# Weighing mutations in a minibinder against an NAD-dependent epimerase/dehydratase

The target sequence, from a Nocardioidaceae NAD-dependent epimerase/dehydratase: MTASLRRVKVLVTGSAGSIGRVVSLGLADRGHVVVGLDRVPQPDGEDGAWYTVDATDPDAVAAVFEEERVDAVVHLAGHPGEASLRDSLTSHVVSTGALLDAAVEHDVRRFVYASSNHAVGRTPRAGLGDDLLGTDVRPRPDTYYGVSKVAAEALLSLYADRHDIDAVACRIGSFLERPETMRQLATWLSHDDCVRMVEAALTAPAPGFAVLYGISRNTRAWWDLEPGRALGYEPQDDAEDFAASVAPGPADQAEAAHVGGPYATADLERPALDRSS

The starting design, a 70-residue minibinder: MSEVVYVRFEDAEDGVSLAEVRKSDMSDSDDLLLAIFYKDGKFANVRVFYDFDDFLEYAREKYPNYKIER

Co-folded model of the target and the binder:
Amino acid sequence: MTASLRRVKVLVTGSAGSIGRVVSLGLADRGHVVVGLDRVPQPDGEDGAWYTVDATDPDAVAAVFEEERVDAVVHLAGHPGEASLRDSLTSHVVSTGALLDAAVEHDVRRFVYASSNHAVGRTPRAGLGDDLLGTDVRPRPDTYYGVSKVAAEALLSLYADRHDIDAVACRIGSFLERPETMRQLATWLSHDDCVRMVEAALTAPAPGFAVLYGISRNTRAWWDLEPGRALGYEPQDDAEDFAASVAPGPADQAEAAHVGGPYATADLERPALDRSS
Amino acid sequence: MSEVVYVRFEDAEDGVSLAEVRKSDMSDSDDLLLAIFYKDGKFANVRVFYDFDDFLEYAREKYPNYKIER
Repeated sequence: MTASLRRVKVLVTGSAGSIGRVVSLGLADRGHVVVGLDRVPQPDGEDGAWYTVDATDPDAVAAVFEEERVDAVVHLAGHPGEASLRDSLTSHVVSTGALLDAAVEHDVRRFVYASSNHAVGRTPRAGLGDDLLGTDVRPRPDTYYGVSKVAAEALLSLYADRHDIDAVACRIGSFLERPETMRQLATWLSHDDCVRMVEAALTAPAPGFAVLYGISRNTRAWWDLEPGRALGYEPQDDAEDFAASVAPGPADQAEAAHVGGPYATADLERPALDRSS
Repeated sequence: MSEVVYVRFEDAEDGVSLAEVRKSDMSDSDDLLLAIFYKDGKFANVRVFYDFDDFLEYAREKYPNYKIER
């Protein structure tokens, strides 16, 4: 069942980025066919089909789907970090809309989206007691980046309901080679588990609209992994293996207070990224 | 290997004495930096920068008496 049904031809947007490279190589190693899509040209030494396209341009996106017959979309593209509200919404929401429209037009019924913990980043840890934080908490973004991820999740929900698309939003924690802070001992997502997460989201039978937390099986996790496990996501790595090399710091208490850690603080200043306004 | 850079400030008007600068974990596609600022050993605020030169431009403007350490 699993091995013979796992061969999926997938369009990966944001394929030149850090997650995009790891996911594309990992899916190819597992026998899937990857078509890359990014605003930048294909990196040297990489093989496979590639489209140098701005995913916010709906006509360019549609042309890719007319040329490539894919089984699924993995949408990773988006403006990195905290930008203006306009730029965040354009990058994350307009691109998601363009890809969903093309998917509907071409009967592509599987859509995996790189959402973020920052979509619920202002959710406090206090009050949970021994309970794990589920995926059904209200939208509670910590940043304009988080707002854009909330809006993209809403688009996935709308399209799943109206067009019978299986759409999985992965609220990614801290995608890193290794954890470096006390918060990251709870929120870490390893490279290998990221590939496991995306493959589970691609191959789960009829999930409808589903949300999962994209973290490894961290000993200190307080976000519930069961929504991902229900889709067949079985993380293997544990940030606790690095705990001896992670020093406590003065920000630890503030970072532990909310899902979004340092990005959920009241004093987050808008960075130089918003210089155009 | 990830790298953390510490920058100390002397006589800052807002009382900030230290910044801890490391790779941001917010985004999946860029090498943005997260700078955590401290007053008297306590968390004060956070900013995100495009790269270390962007941080230095900010630091030079706001904190003229700074020293980089490791």

At the starting site, a binder loop lay against target residues Ser18, Ile19, Gly81, Tyr145 and Arg183. The binder's third and fourth strands covered target Pro262 and Tyr263, and acidic residues on its helix paired with target Arg275. All structures and binding outcomes here were computed, not measured. Each step was compared with the working design, the best one up to that point.

## Step 1: D28P

Binder loop residue Asp28 touched target Ile19 and hydrogen-bonded through its backbone to Ser18. The D28P variant was predicted to show stronger binding than the start and became the working design.

Pro28 made a backbone hydrogen bond with target Ile19 and rested against both Ile19 and Phe175. Its nonpolar ring probably suited these neighbors better than a carboxylate, and may have stiffened the loop.

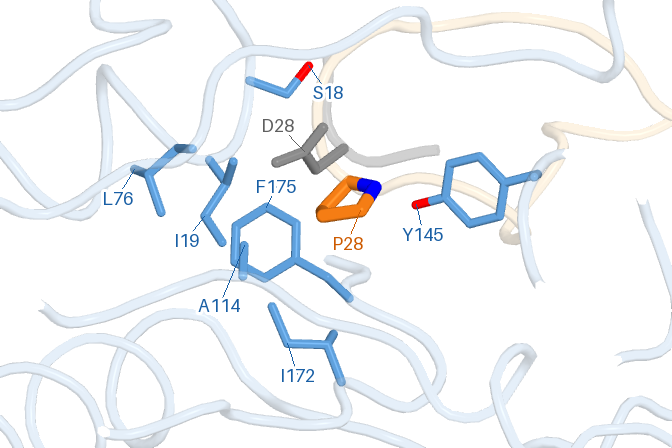
D28P beside target Ser18, Ile19 and Phe175, with the old side chain gray, the new one orange and target residues blue. Dashes in these pictures mark polar contacts in a single prediction; the text goes by what most predictions agree on, which may be fewer bonds.

## Step 2: S24I

Ser24, in the same binder loop, hydrogen-bonded to target Tyr263. As far as predicted binding went, S24I was highly detrimental, and it was dropped.

The variant could not be placed reliably on the target. Isoleucine lacks a hydroxyl and adds branched bulk, so a lost bond or crowding could have been responsible.

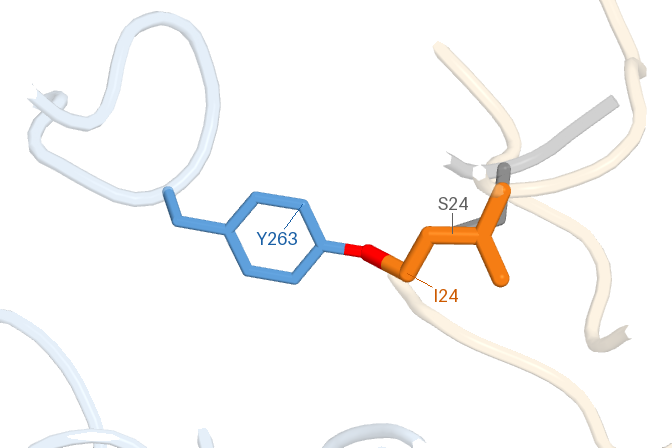
S24I beside target Tyr263.

## Step 3: M26L and R47Q

Binder loop residue Met26 sat among target Gly81, Glu82, His118, Tyr145 and Tyr263, while Arg47, on the fourth strand, formed a salt bridge with target Glu269. On this prediction, M26L with R47Q made binding no different, so the working design stood.

Leu26 kept those neighbors except Glu82, and Gln47 only grazed the target. Losing the salt bridge may have been offset by relieving repulsion between binder Arg47 and target Arg270.

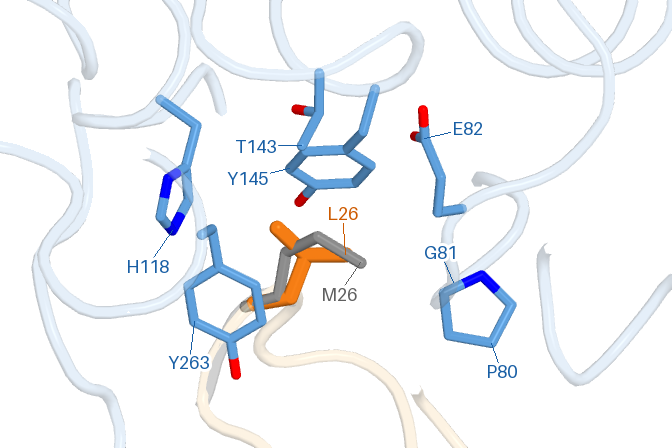
M26L among target Glu82, His118, Tyr145 and Tyr263.

## Step 4: R22D and V46I

Arg22, on the binder's second strand, leaned on target Thr181. Val46, on the fourth, touched target Pro262 and Leu268 and shared a backbone hydrogen bond with Glu269. R22D with V46I versus the working design: far weaker predicted binding, and neither was kept.

No trustworthy arrangement of the complex emerged. The charge reversal, the larger side chain at position 46, or both could have been at fault.

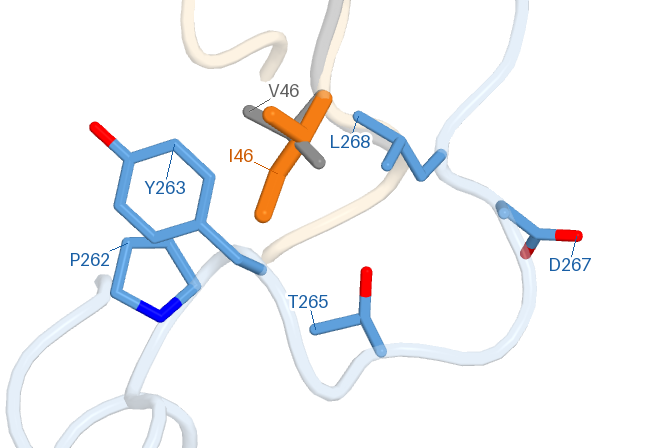
V46I near target Pro262 and Leu268, with the variant laid onto the earlier design's pose.

## Step 5: R22S

Here binder Arg22, the neighbor of target Thr181, changed alone. The R22S variant was expected to bind less tightly than the working design and was set aside.

Ser22 made no lasting contact with the target, which suggested that arginine's reach, and perhaps its charge, mattered.

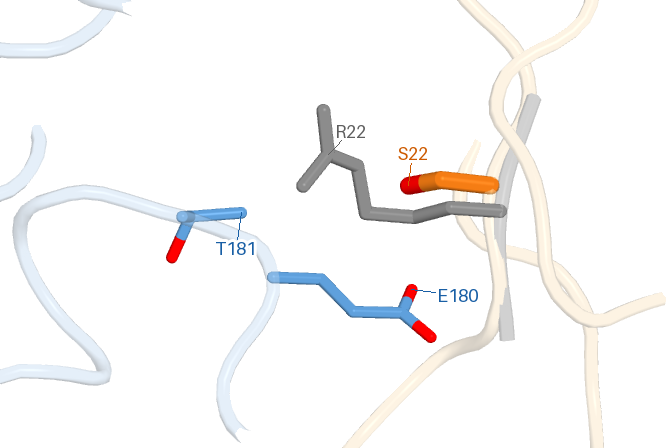
R22S near target Glu180 and Thr181.

## Step 6: R22H and M26L

These mutations altered binder Arg22, against target Thr181, and binder Met26, in the pocket around target His118 and Tyr145. Honestly, the modelled mutant looked like a step backward, and it was not kept.

Its placement was too uncertain for contacts to explain the result. Since M26L had been tolerated alongside R47Q, losing the arginine was the likelier cause.

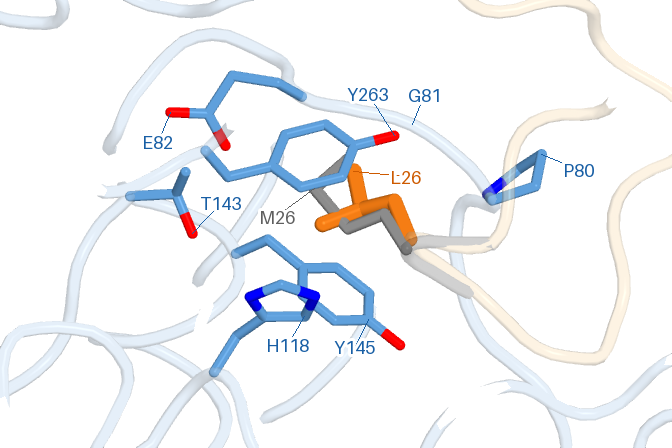
M26L near target Gly81, His118 and Tyr145.

## Step 7: S29N and L34E

Binder Ser29 only brushed the target around Gly17, Ser18 and Ile19, while Leu34, on the third strand, lay against target Pro262 and Tyr263. The variant with S29N and L34E was predicted to show much stronger binding, and both mutations were carried forward.

Asn29 hydrogen-bonded to the backbone of target Gly14, Ser18, Ile19 and Gly20, where a loop enters a helix. An amide suits exposed backbone because it both donates and accepts hydrogen bonds. Glu34 bonded to target Tyr263, while binder Asp25 lost its bonds to that residue. Either mutation, or both, could have driven the gain.

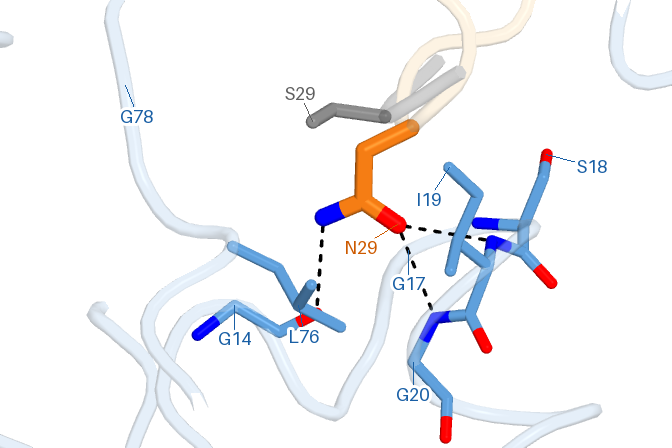
S29N beside target Gly14, Ser18, Ile19 and Gly20.

## Step 8: V48Y

Val48, on the binder's fourth strand, touched target Tyr263. For computed binding, V48Y was strongly detrimental, and valine stayed.

Tyr48 reached target Gly81 and Leu273 and bonded to the backbone of Glu82. However, it no longer packed against Tyr263, and binder Ser24 lost its hydrogen bond there. The large ring probably shifted the binder, trading established contacts for less useful ones.

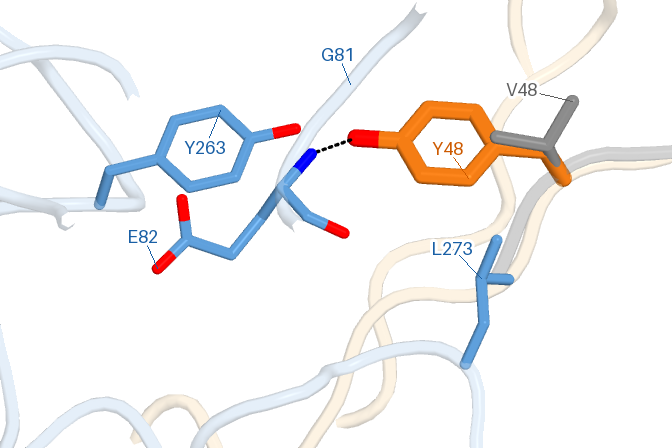
V48Y among target Gly81, Glu82, Tyr263 and Leu273, with the old binder laid onto the new pose.

## Step 9: I36R and D54T

Ile36, on the binder's third strand, rested on target Pro262, and Asp54, on its helix, skimmed target Ala272 and Arg275. On this prediction, I36R with D54T left binding about the same, and the working design was unchanged.

Arg36 formed a salt bridge with target Glu255, while Thr54 had no consistent partner. Binder Arg22, which by then paired with Glu255, switched to target Glu180. The charges seemed to exchange partners for little net benefit.

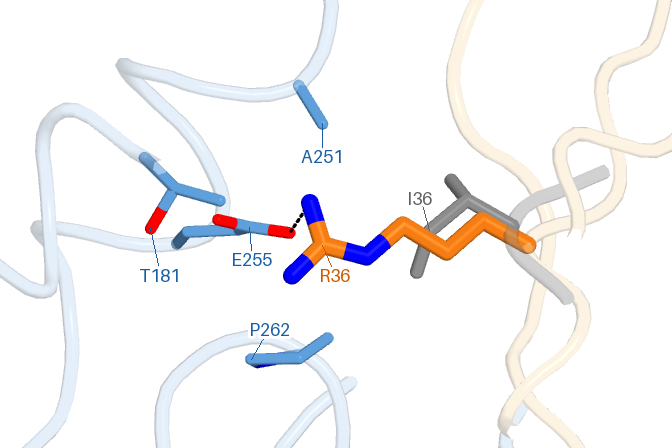
I36R near target Glu255 and Pro262.

## Step 10: N29G

Binder Asn29 held the target backbone at Gly14 and from Ser18 to Gly20. N29G versus the working design: weaker predicted binding, so asparagine remained.

Gly29 retained only the backbone-to-backbone bond with target Ser18. This single mutation supported a contribution from the asparagine side chain, although glycine may also have loosened the loop.

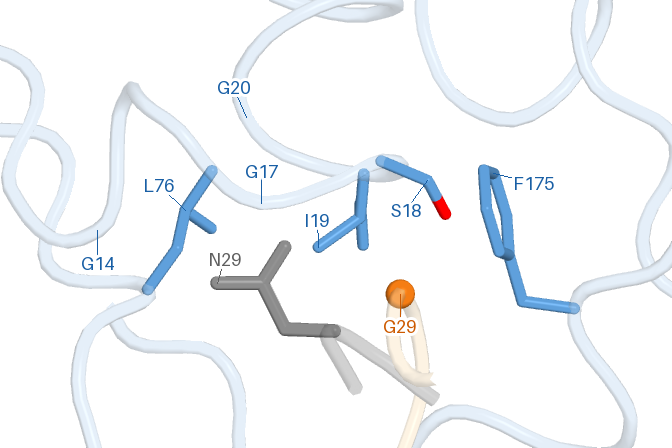
N29G beside target Gly14, Ser18, Ile19 and Gly20.

## Step 11: R22Y, K23L and E34D

On the binder's strands, Arg22 paired with target Glu255, Lys23 touched target Leu176, and Glu34 bonded to target Tyr263. The variant with R22Y, K23L and E34D was expected to bind far less tightly and was discarded.

It settled into no dependable position. Removing positive charges and shortening the acid could each have hurt, but their effects could not be separated.

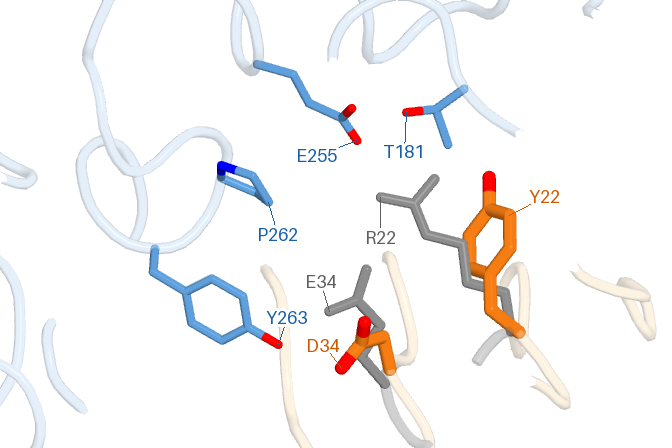
E34D and R22Y near target Thr181, Glu255 and Tyr263, with the variant laid onto the earlier design's pose.

## Step 12: M26E, N29G and E34S

Binder Met26 lay by target His118 and Tyr145, Asn29 gripped the backbone around target Ser18, and Glu34 bonded to target Tyr263. Frankly, the mutant with M26E, N29G and E34S looked like a large setback in the prediction, and it was not kept.

The modelled complex was too doubtful to read. Beyond the cost already seen for N29G, a charge in a partly aromatic pocket and a shorter reach toward Tyr263 were plausible penalties.

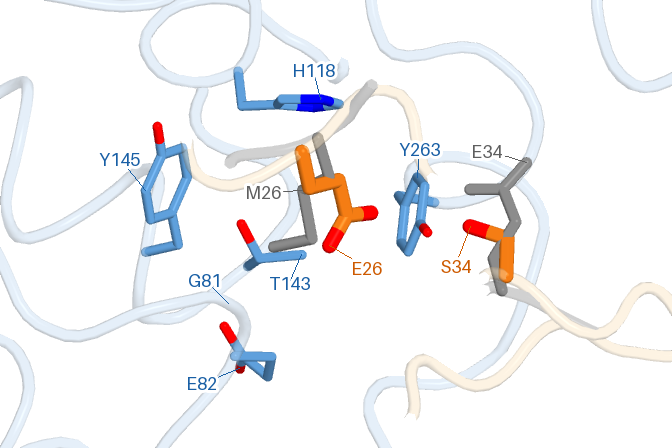
M26E and E34S near target His118, Tyr145 and Tyr263, with the variant laid onto the earlier design's pose.

## Step 13: V4I, Y38F and V48L

Val4, near the binder's N terminus, had no stable target contact. Tyr38, on the third strand, lay on target Pro250 and Ala251, and Val48 touched target Tyr263. The variant with V4I, Y38F and V48L was predicted to show stronger binding and became the working design.

Ile4 scarcely reached target Glu180 and Thr181, and Phe38 preserved the tyrosine's packing. Leu48 added target Gly81 and Leu273 while, unlike Tyr48, keeping Tyr263. That moderate increase in size was a plausible source of the gain, though it was never tested alone.

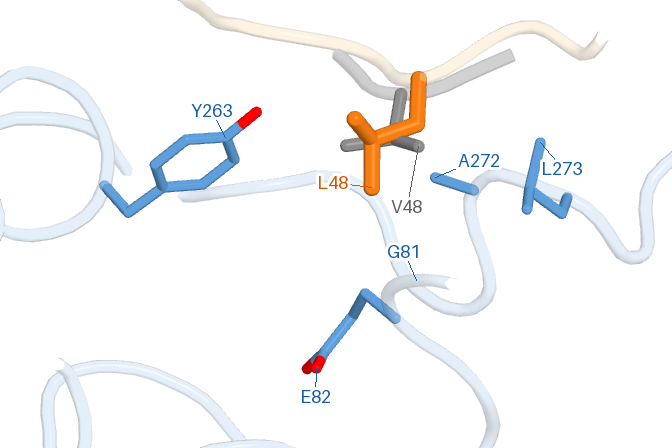
V48L among target Gly81, Tyr263 and Leu273.

## Step 14: D25E and N29G

Binder loop residue Asp25 hydrogen-bonded to target Ser174 and Gln184, touched Leu176 and formed a salt bridge with Arg183. Binder Asn29 held the backbone around target Ser18. In terms of predicted binding, D25E with N29G was very detrimental, and both were dropped.

Glu25 kept the salt bridge but lost the hydrogen bonds, and Gly29 again kept only its backbone bond. Disrupting both polar anchors probably compounded the damage.

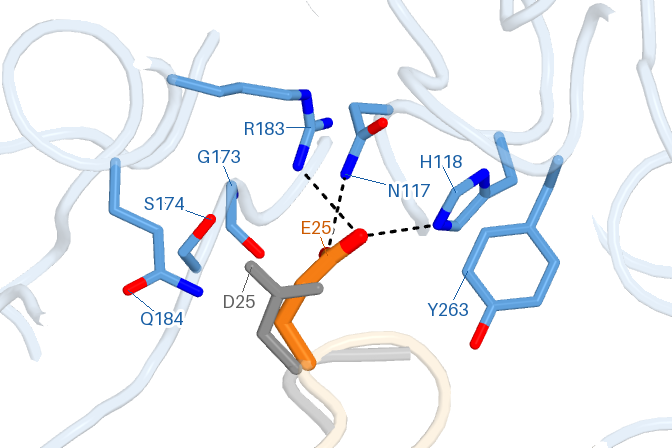
D25E beside target Ser174, Arg183 and Gln184.

## Step 15: D25E and F38Y

Binder Asp25 engaged target Ser174, Arg183 and Gln184, while Phe38 covered target Pro250 and Ala251. On this prediction, D25E with F38Y made binding weaker, so the working design stood.

Glu25 still paired with target Arg183 but moved its hydrogen bonds to Asn117 and His118, and binder Ser24 lost its bond to target Tyr263. Tyr38 added a bond to the backbone of target Ala251. The longer acid was the likelier liability, though no variant isolated it.

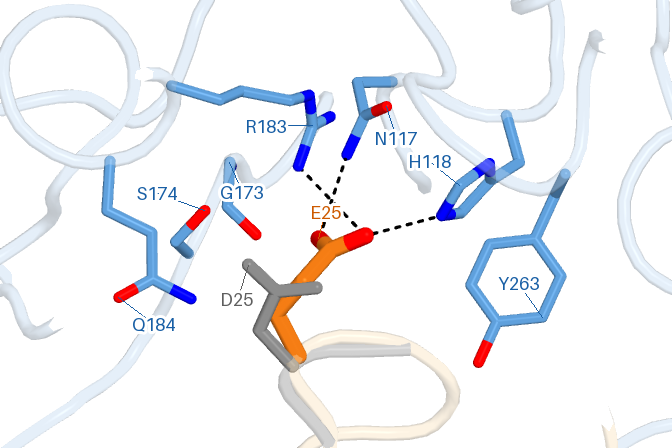
D25E among target Asn117, His118, Ser174 and Arg183.

## The resulting design and what the target favored

The best design overall came from step 13. It carried V4I, D28P, S29N, L34E, Y38F and V48L, had a confidently modelled interface, and was predicted to bind far better than the start.

Its sequence: MSEIVYVRFEDAEDGVSLAEVRKSDMSPNDDLLEAIFFKDGKFANVRLFYDFDDFLEYAREKYPNYKIER

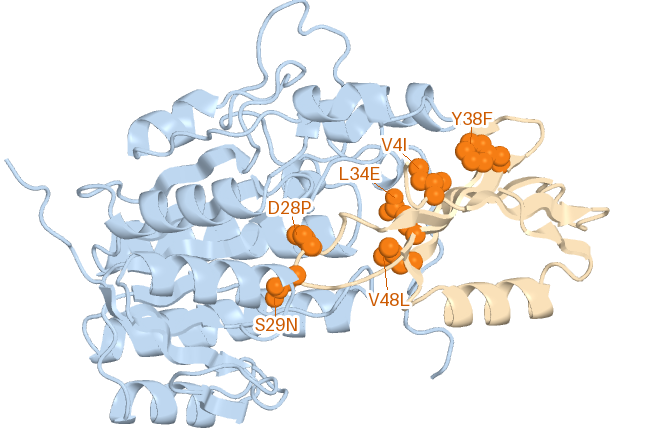
The final complex, with the target pale blue, the binder pale orange and side chains that differ from the start as orange spheres.

The predictions favored a closely fitted binder loop: a small hydroxyl at position 24 for target Tyr263, a short acid at 25 for Ser174, Arg183 and Gln184, a nonpolar side chain at 26 by His118 and Tyr145, proline at 28 against Ile19, and asparagine at 29 for the backbone around Ser18.

On the binder's strands, they favored arginine at 22, near target Thr181 and Glu255. Combined mutations also supported glutamate at 34 and leucine at 48 around target Tyr263, while an aromatic ring at 38 covered Pro250.

They disfavored isoleucine at 24, serine at 22, glycine at 29 and tyrosine at 48, and, less certainly, a longer acid at 25 or a negative charge at 26. New contacts did not reliably help when they displaced existing ones.